# Shaping an antibody Fv against a carboxypeptidase regulatory-like domain protein

The target is a Bacteroidota protein containing a carboxypeptidase regulatory-like domain, and the sequence used here may be only part of the full protein. The site addressed by the antibody spans several of its strands and the adjoining loops.

Target sequence: MKKLVLLFVTAGILSQACERDLAFETLSITAPALEVQIEGVAQGTEYPKIDGATVEVLNSAGQSLATATTDAKGRVLFTGEQLKEKGVFTVMAQKDALSGEGTTPYLLLNDGVTLFTLTIQ

Starting Fv: VH: QVQLQQSGAELVRPGTSVKMSCKAAGYNFAKRELGWIKQRPGHGLEWIGDILAALNIINYNEKFKVKATLTADTSSVTAYMQLSSLTSEDSAIYYCTRIQFKSFAYWGQGTLVTVSA VL: DIVMTQSPSSLAMSVGQKVTLSCKSSQSLLDEDSKMNVLAWYQQKPGQSPKMLVYFASARGSGVPDRFIGSGSGTDFTLTISSVQAEDLADYFCQQSFSTPYTFGAGTKLELK

Here is the predicted structure of the unmutated complex.
Amino acid sequence: MKKLVLLFVTAGILSQACERDLAFETLSITAPALEVQIEGVAQGTEYPKIDGATVEVLNSAGQSLATATTDAKGRVLFTGEQLKEKGVFTVMAQKDALSGEGTTPYLLLNDGVTLFTLTIQ
Amino acid sequence: QVQLQQSGAELVRPGTSVKMSCKAAGYNFAKRELGWIKQRPGHGLEWIGDILAALNIINYNEKFKVKATLTADTSSVTAYMQLSSLTSEDSAIYYCTRIQFKSFAYWGQGTLVTVSA
Amino acid sequence: DIVMTQSPSSLAMSVGQKVTLSCKSSQSLLDEDSKMNVLAWYQQKPGQSPKMLVYFASARGSGVPDRFIGSGSGTDFTLTISSVQAEDLADYFCQQSFSTPYTFGAGTKLELK
């Protein structure tokens, strides 16, 4: 009687923990890892947010990993799946005659979204 | 400012080889793809291939895989293309280009190759 | 290989007129990951190297005047010059980088009347 009750509770707890661990890892891989904010040169105290800028993310060796266009707030999101491996990335952006590039901090890709702001000019 | 300075015109005989250069400035040469384009009157523009020097990744148009050899020297910031077994069909202007956003964003001035008996 | 078909082969226009150049690909250039059409337009003036005008079908290159407008999707693309200027006398090429080998159209020659 006592051994059967303990077995059911223990099996239930382990099953739930395993499912949560698997779900967490899957979500981290496919979840956003890098948010890029594209801004123009300051106009007074304001930095204009650049809608429709083309953004490309390269790995440290220069291979292109992903490309996207900024939204109305001048932002774009990249997932850990798109970036593939933890590391440092180059972000390049252009809108008409405005352009720029910069280097992200080291990204782990599974610890939430890093915000990275790039000014084009 | 991106600059691509190509070597001078070549007058060569059939059956020989020629090696031309493209010296880059104003960007991270090793970590950006550099492409080569052939332009022959009446035959338009043709992509030959491209090179990413940092990883020594080279992509060839199958049509040019035997004809062309792409190399790069990061210490001199120079890309090279060698054309082998030259024929009159190889007479053309050859451009090097810096690839950005999957397009040929910046172009050298071109190298004219004339293959003449 | 993806065949790029441009029309017309040549065109004569007066300064100030609107010009529309066509480029059709033998298969879709839409990249499903980026949702971008991998199509570029180049201008080549006599005796000069090509210059990129448009990339990703509609994004203008650096220093390219506002009168150059790329549009289209899938297999059908256009380059519009909203008000032709004297300096726009050139050959115009479309080009795809969707799949290797990357290929160009045969071009459209723009002449001024």

Residues are numbered sequentially along each chain, not by an antibody scheme, and binder residues are labelled VH or VL. On the target, the strands contribute Thr54 to Glu56, Leu58, Thr67 to Thr69, Thr90, Met92 to Gln94 and Glu101. The loops contribute Ser60 to Ser64, Asp96 and Ala97.

Every structure and outcome below is a computational prediction, and none has been tested in the laboratory. Each variant makes one swap in the incumbent, the best design so far, and is judged against it. The starting Fv is the first incumbent.

## CDR-H1 and CDR-H2, from the strands to the Ser60 loop

VH Arg32→Asn is predicted to be severely damaging. In the starting design, this CDR-H1 arginine lies against the target's Leu58 and Met92 and forms a salt bridge with its Glu101. With asparagine, the model cannot place the Fv on the target with confidence, so there are no new contacts to inspect. A short, neutral amide presumably lacks both the reach to cover the hydrophobic residues and the charge to pair with the glutamate. Arg32 stays.

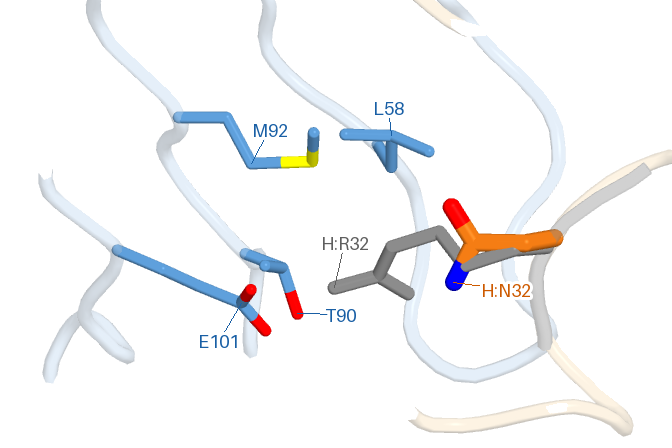
VH Arg32→Asn, with the old side chain in gray, the new one in orange and the target's Leu58, Thr90, Met92 and Glu101 in blue. The close-ups each come from a single predicted structure, whose polar contacts are dashed; the text counts only contacts that most of the models share.

In CDR-H2, VH Leu55→Glu is predicted to be tolerated, with no clear gain or loss. Leucine rests on the target's Ala61 and Gln63, whereas glutamate keeps only Ala61. VH Lys31 also loses its contact with that alanine. Since a charged side chain serves about as well as a hydrophobic one, this position probably does not depend on being buried. The incumbent is unchanged.

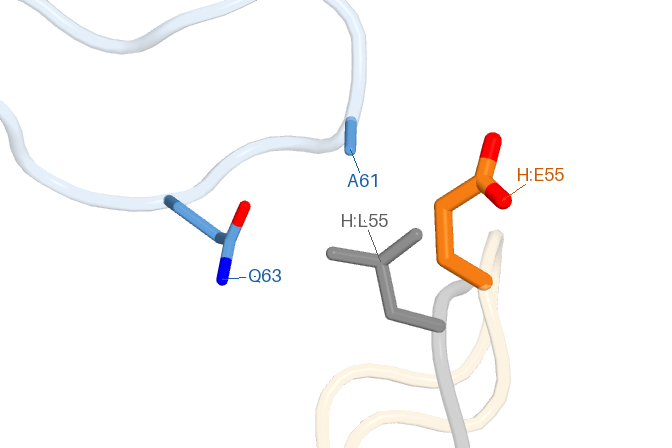
VH Leu55→Glu beside the target's Ala61 and Gln63.

The variant carrying VH Arg32→His is far less likely to bind, by the model. As with asparagine, no reliable arrangement of the complex emerges. Histidine offers a flat ring, but it is shorter than arginine and mostly uncharged at neutral pH. It therefore seems ill suited to lying across the target's Leu58 and Met92 while also pairing with Glu101. The swap is dropped.

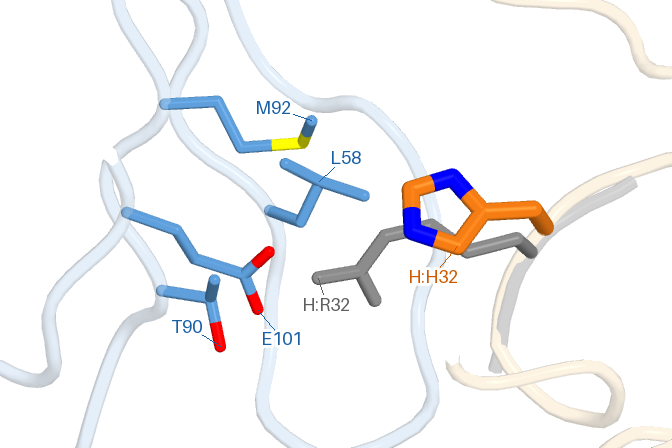
VH Arg32→His with the target's Leu58, Thr90, Met92 and Glu101.

One position along, VH Glu33→Thr is expected to help. Neither side chain makes a lasting contact with the target, and the only change at the interface is that VL Met36 lets go of the target's Thr69. The contacts thus do not explain the gain. Removing a negative charge may favor approach to a site that carries acidic residues, or threonine may support the loop better, but both ideas are conjecture. This variant becomes the incumbent, and Thr33 is carried forward.

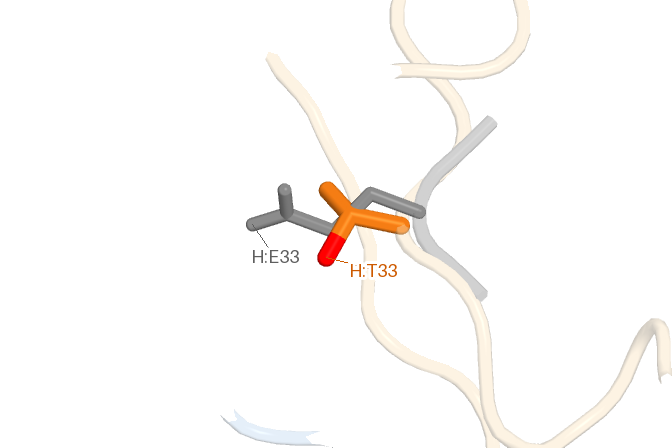
VH Glu33→Thr, with no target residue near enough to be drawn.

VH Arg32→Lys is expected to hurt badly. Lysine preserves the salt bridge with the target's Glu101 and the contact with Met92, but no longer lies against Leu58. Elsewhere, VH Lys31 settles against the target's Ser60 and VL Met36 regains Thr69, without making up the loss.

Positive charge alone is evidently not enough. Taken with asparagine and histidine, the result suggests that this spot needs arginine's combination of length, charge and a broad, flat guanidinium group. The incumbent keeps Arg32.

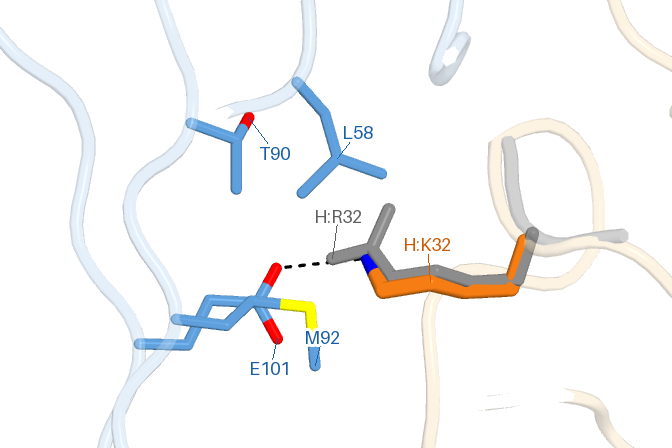
VH Arg32→Lys among the target's Leu58, Thr90, Met92 and Glu101.

Back in CDR-H2, the model finds the Fv less likely to bind with VH Ala54→Val. Alanine only grazes the target's Ala61, and valine makes fuller contact with it. At the same time, VH Leu52 comes away from the target's Gly62, and VH Ile57 from Gln63. The branched side chain may act as a wedge, improving its own contact while lifting its neighbors off the target loop. Ala54 is retained.

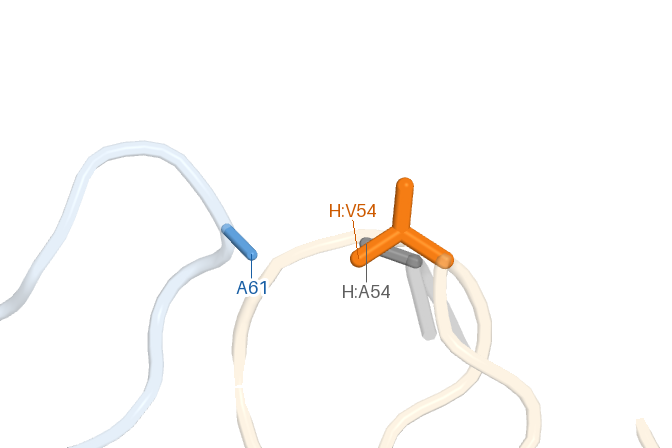
VH Ala54→Val next to the target's Ala61.

VH Leu55→Glu, now made with Thr33 in place, is predicted to be advantageous. Locally the picture is as before: glutamate holds on to the target's Ala61 and gives up Gln63. This time VH Phe101, in CDR-H3, also gains a contact with the target's Val55.

The glutamate forms no salt bridge, so the benefit may be indirect, perhaps through a small adjustment in how the Fv sits. Because the same swap was neutral alongside VH Glu33, its predicted value appears to depend on the background. The new incumbent carries both Thr33 and Glu55.

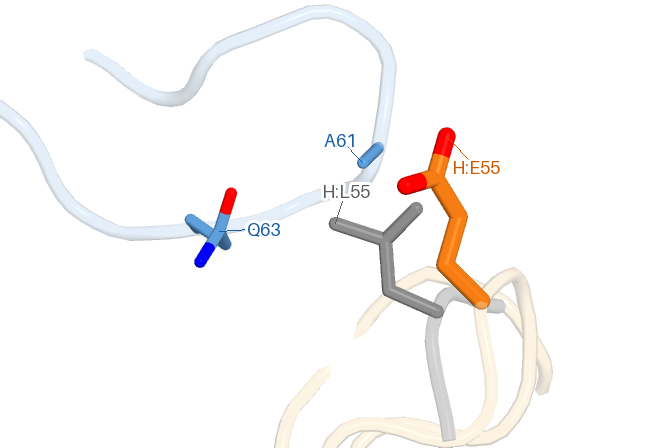
VH Leu55→Glu in the Thr33 background, with the target's Ala61 and Gln63.

## CDR-L1 beside the Thr67 strand

VL Ser34→Gly makes no appreciable difference to predicted binding. Serine just brushes the target's Thr67, and glycine does the same. Losing the hydroxyl and freeing the backbone seem to matter little at this peripheral position. With nothing gained, the incumbent keeps its serine.

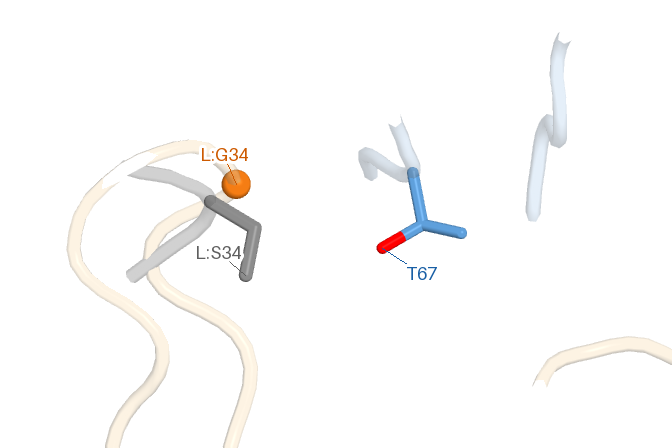
VL Ser34→Gly near the target's Thr67.

## The Ser60 loop and the strands under CDR-H3

A large loss in predicted binding follows VH Leu52→Asn. Leucine lies against the target's Gly62 and Gln63, and asparagine trades those contacts for a hydrogen bond to the backbone of Ala61. VH Phe101 also loses the target's Val55, while VL Met36 picks up Thr69.

A polar group must shed water to form an interface hydrogen bond, so the net reward is often small. Here the new bond apparently cannot replace a nonpolar surface fitted against the loop. The variant is set aside.

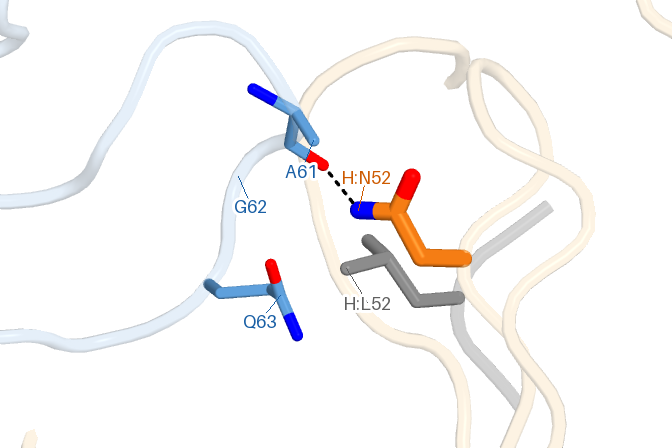
VH Leu52→Asn with the target's Ala61, Gly62 and Gln63.

In CDR-H3, VH Phe101→Glu leaves the Fv much less likely to bind, by the model. The incumbent's phenylalanine is nestled among the target's Thr54, Val55, Glu56, Met92, Ala93 and Gln94, and its backbone makes a hydrogen bond to Glu56. With glutamate, the model reaches no trustworthy structure of the complex. The swap removes the ring that fits across these strands and would put a negative charge near the target's Glu56, and either could be responsible. Phe101 stays.

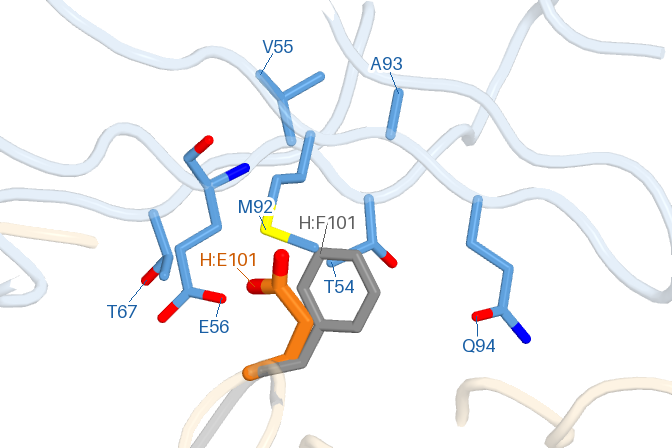
VH Phe101→Glu laid onto the incumbent's pose, with the target's Thr54, Val55, Glu56, Thr67, Met92, Ala93 and Gln94.

VH Lys31→Arg, in CDR-H1, is predicted to be tolerated but brings no real advantage. Both residues form a hydrogen bond to the backbone of the target's Ser60, and arginine also leans on Ala61. Either long, basic side chain seems able to supply the bond, in contrast to position 32, where the two are not interchangeable. The incumbent retains Lys31.

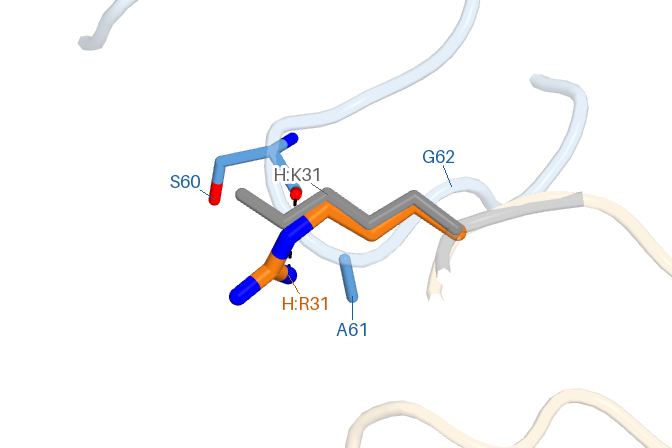
VH Lys31→Arg beside the target's Ser60, Ala61 and Gly62.

VH Phe101→Tyr adds only a hydroxyl group, yet it is predicted to be highly damaging. Tyrosine keeps the contacts with the target's Thr54, Glu56 and Gln94, along with the backbone hydrogen bond to Glu56. It gains a hydrogen bond to the backbone of Gln94, and VL Tyr55 and VL Arg60 also form hydrogen bonds with that target residue. However, the ring loses the target's Val55, Met92 and Ala93.

A plausible reading is that accommodating the hydroxyl shifts the ring out of its close nonpolar fit, which the added polar contacts do not repay. Both replacements tried here point to a preference for a wholly nonpolar ring, and the incumbent keeps phenylalanine.

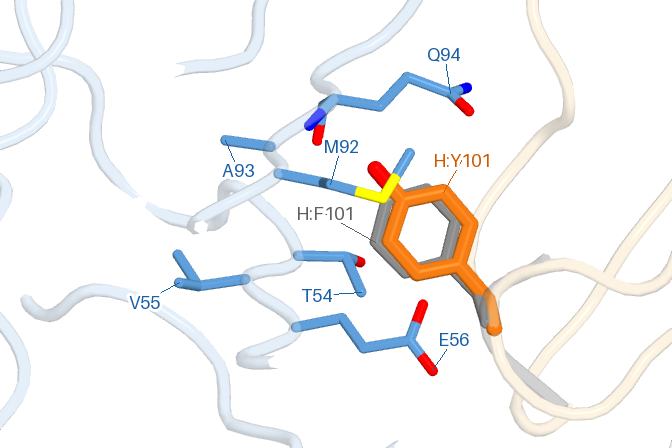
VH Phe101→Tyr among the target's Thr54, Val55, Glu56, Met92, Ala93 and Gln94.

## The VL framework and CDR-H2 on either side of the site

VL Tyr55→Trp, at a framework position next to CDR-L2, is expected to hurt. Tyrosine rests on the target's Thr54. Tryptophan keeps that contact, adds a hydrogen bond to the same threonine and extends to Gln94. These contacts do not account for the setback, though the larger ring may be awkward to house in the framework. Tyr55 remains in the incumbent.

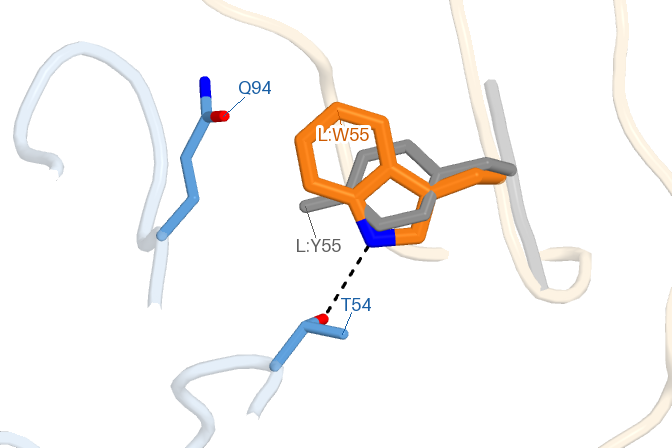
VL Tyr55→Trp with the target's Thr54 and Gln94.

With VH Leu52→Ile, the Fv is more likely to bind, by the model. Isoleucine lies against the target's Gly62 and Gln63 just as leucine does, so the contacts offer no direct explanation. It preserves the nonpolar character that asparagine lacked, and branching closer to the backbone may give a neater fit or a steadier CDR-H2. This variant takes over as the incumbent.

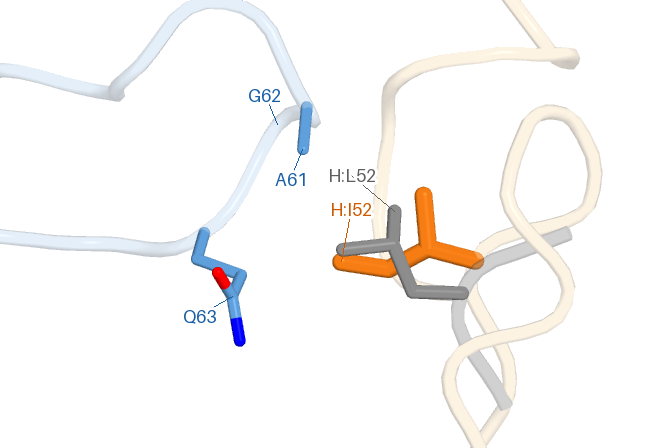
VH Leu52→Ile with the target's Ala61, Gly62 and Gln63.

## The resulting interface

The best design overall combines VH Glu33→Thr, VH Leu52→Ile and VH Leu55→Glu, with VL unchanged. By the model, it is far more likely to bind than the starting Fv, and its interface is predicted with confidence.

Final Fv: VH: QVQLQQSGAELVRPGTSVKMSCKAAGYNFAKRTLGWIKQRPGHGLEWIGDIIAAENIINYNEKFKVKATLTADTSSVTAYMQLSSLTSEDSAIYYCTRIQFKSFAYWGQGTLVTVSA VL: DIVMTQSPSSLAMSVGQKVTLSCKSSQSLLDEDSKMNVLAWYQQKPGQSPKMLVYFASARGSGVPDRFIGSGSGTDFTLTISSVQAEDLADYFCQQSFSTPYTFGAGTKLELK

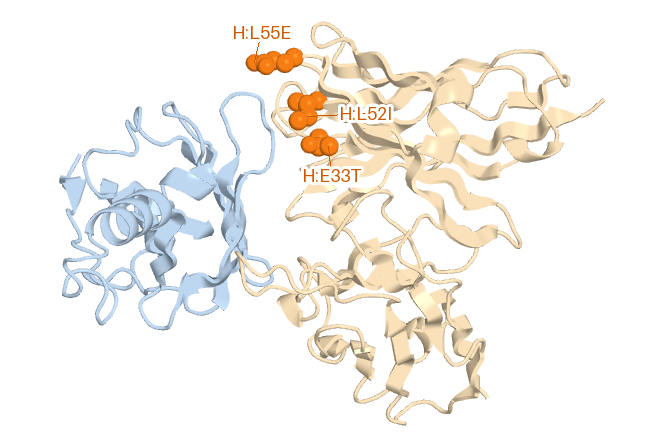
The whole final complex, with the target in pale blue, the binder in pale orange and the side chains that differ from the start as orange spheres.

## What this target wants from a binder

The predictions favor two anchors on the target's strands. One is arginine at VH 32, covering the target's Leu58 and Met92 while pairing with Glu101. The other is phenylalanine at VH 101, fitted between the target's Thr54 to Glu56 and Met92 to Gln94. Beside it, VH Gln100 touches the target's Met92 and forms a hydrogen bond to Gln94.

Along the target's Ser60 loop, the model prefers a branched nonpolar residue at VH 52, with isoleucine the best of those tried, and a small one at VH 54. Lysine or arginine serves at VH 31. Threonine is favored at VH 33 and, in its company, glutamate at VH 55.

In VL, tyrosine is preferred to tryptophan at position 55. VL Met36 and Phe56 lie against the target's strands and VL Arg60 pairs with its Asp96, although these positions were not varied.

The predictions argue against replacing either anchor, even with a close chemical relative, against adding bulk at VH 54 or VL 55, and against trading snug nonpolar packing for extra hydrogen bonds.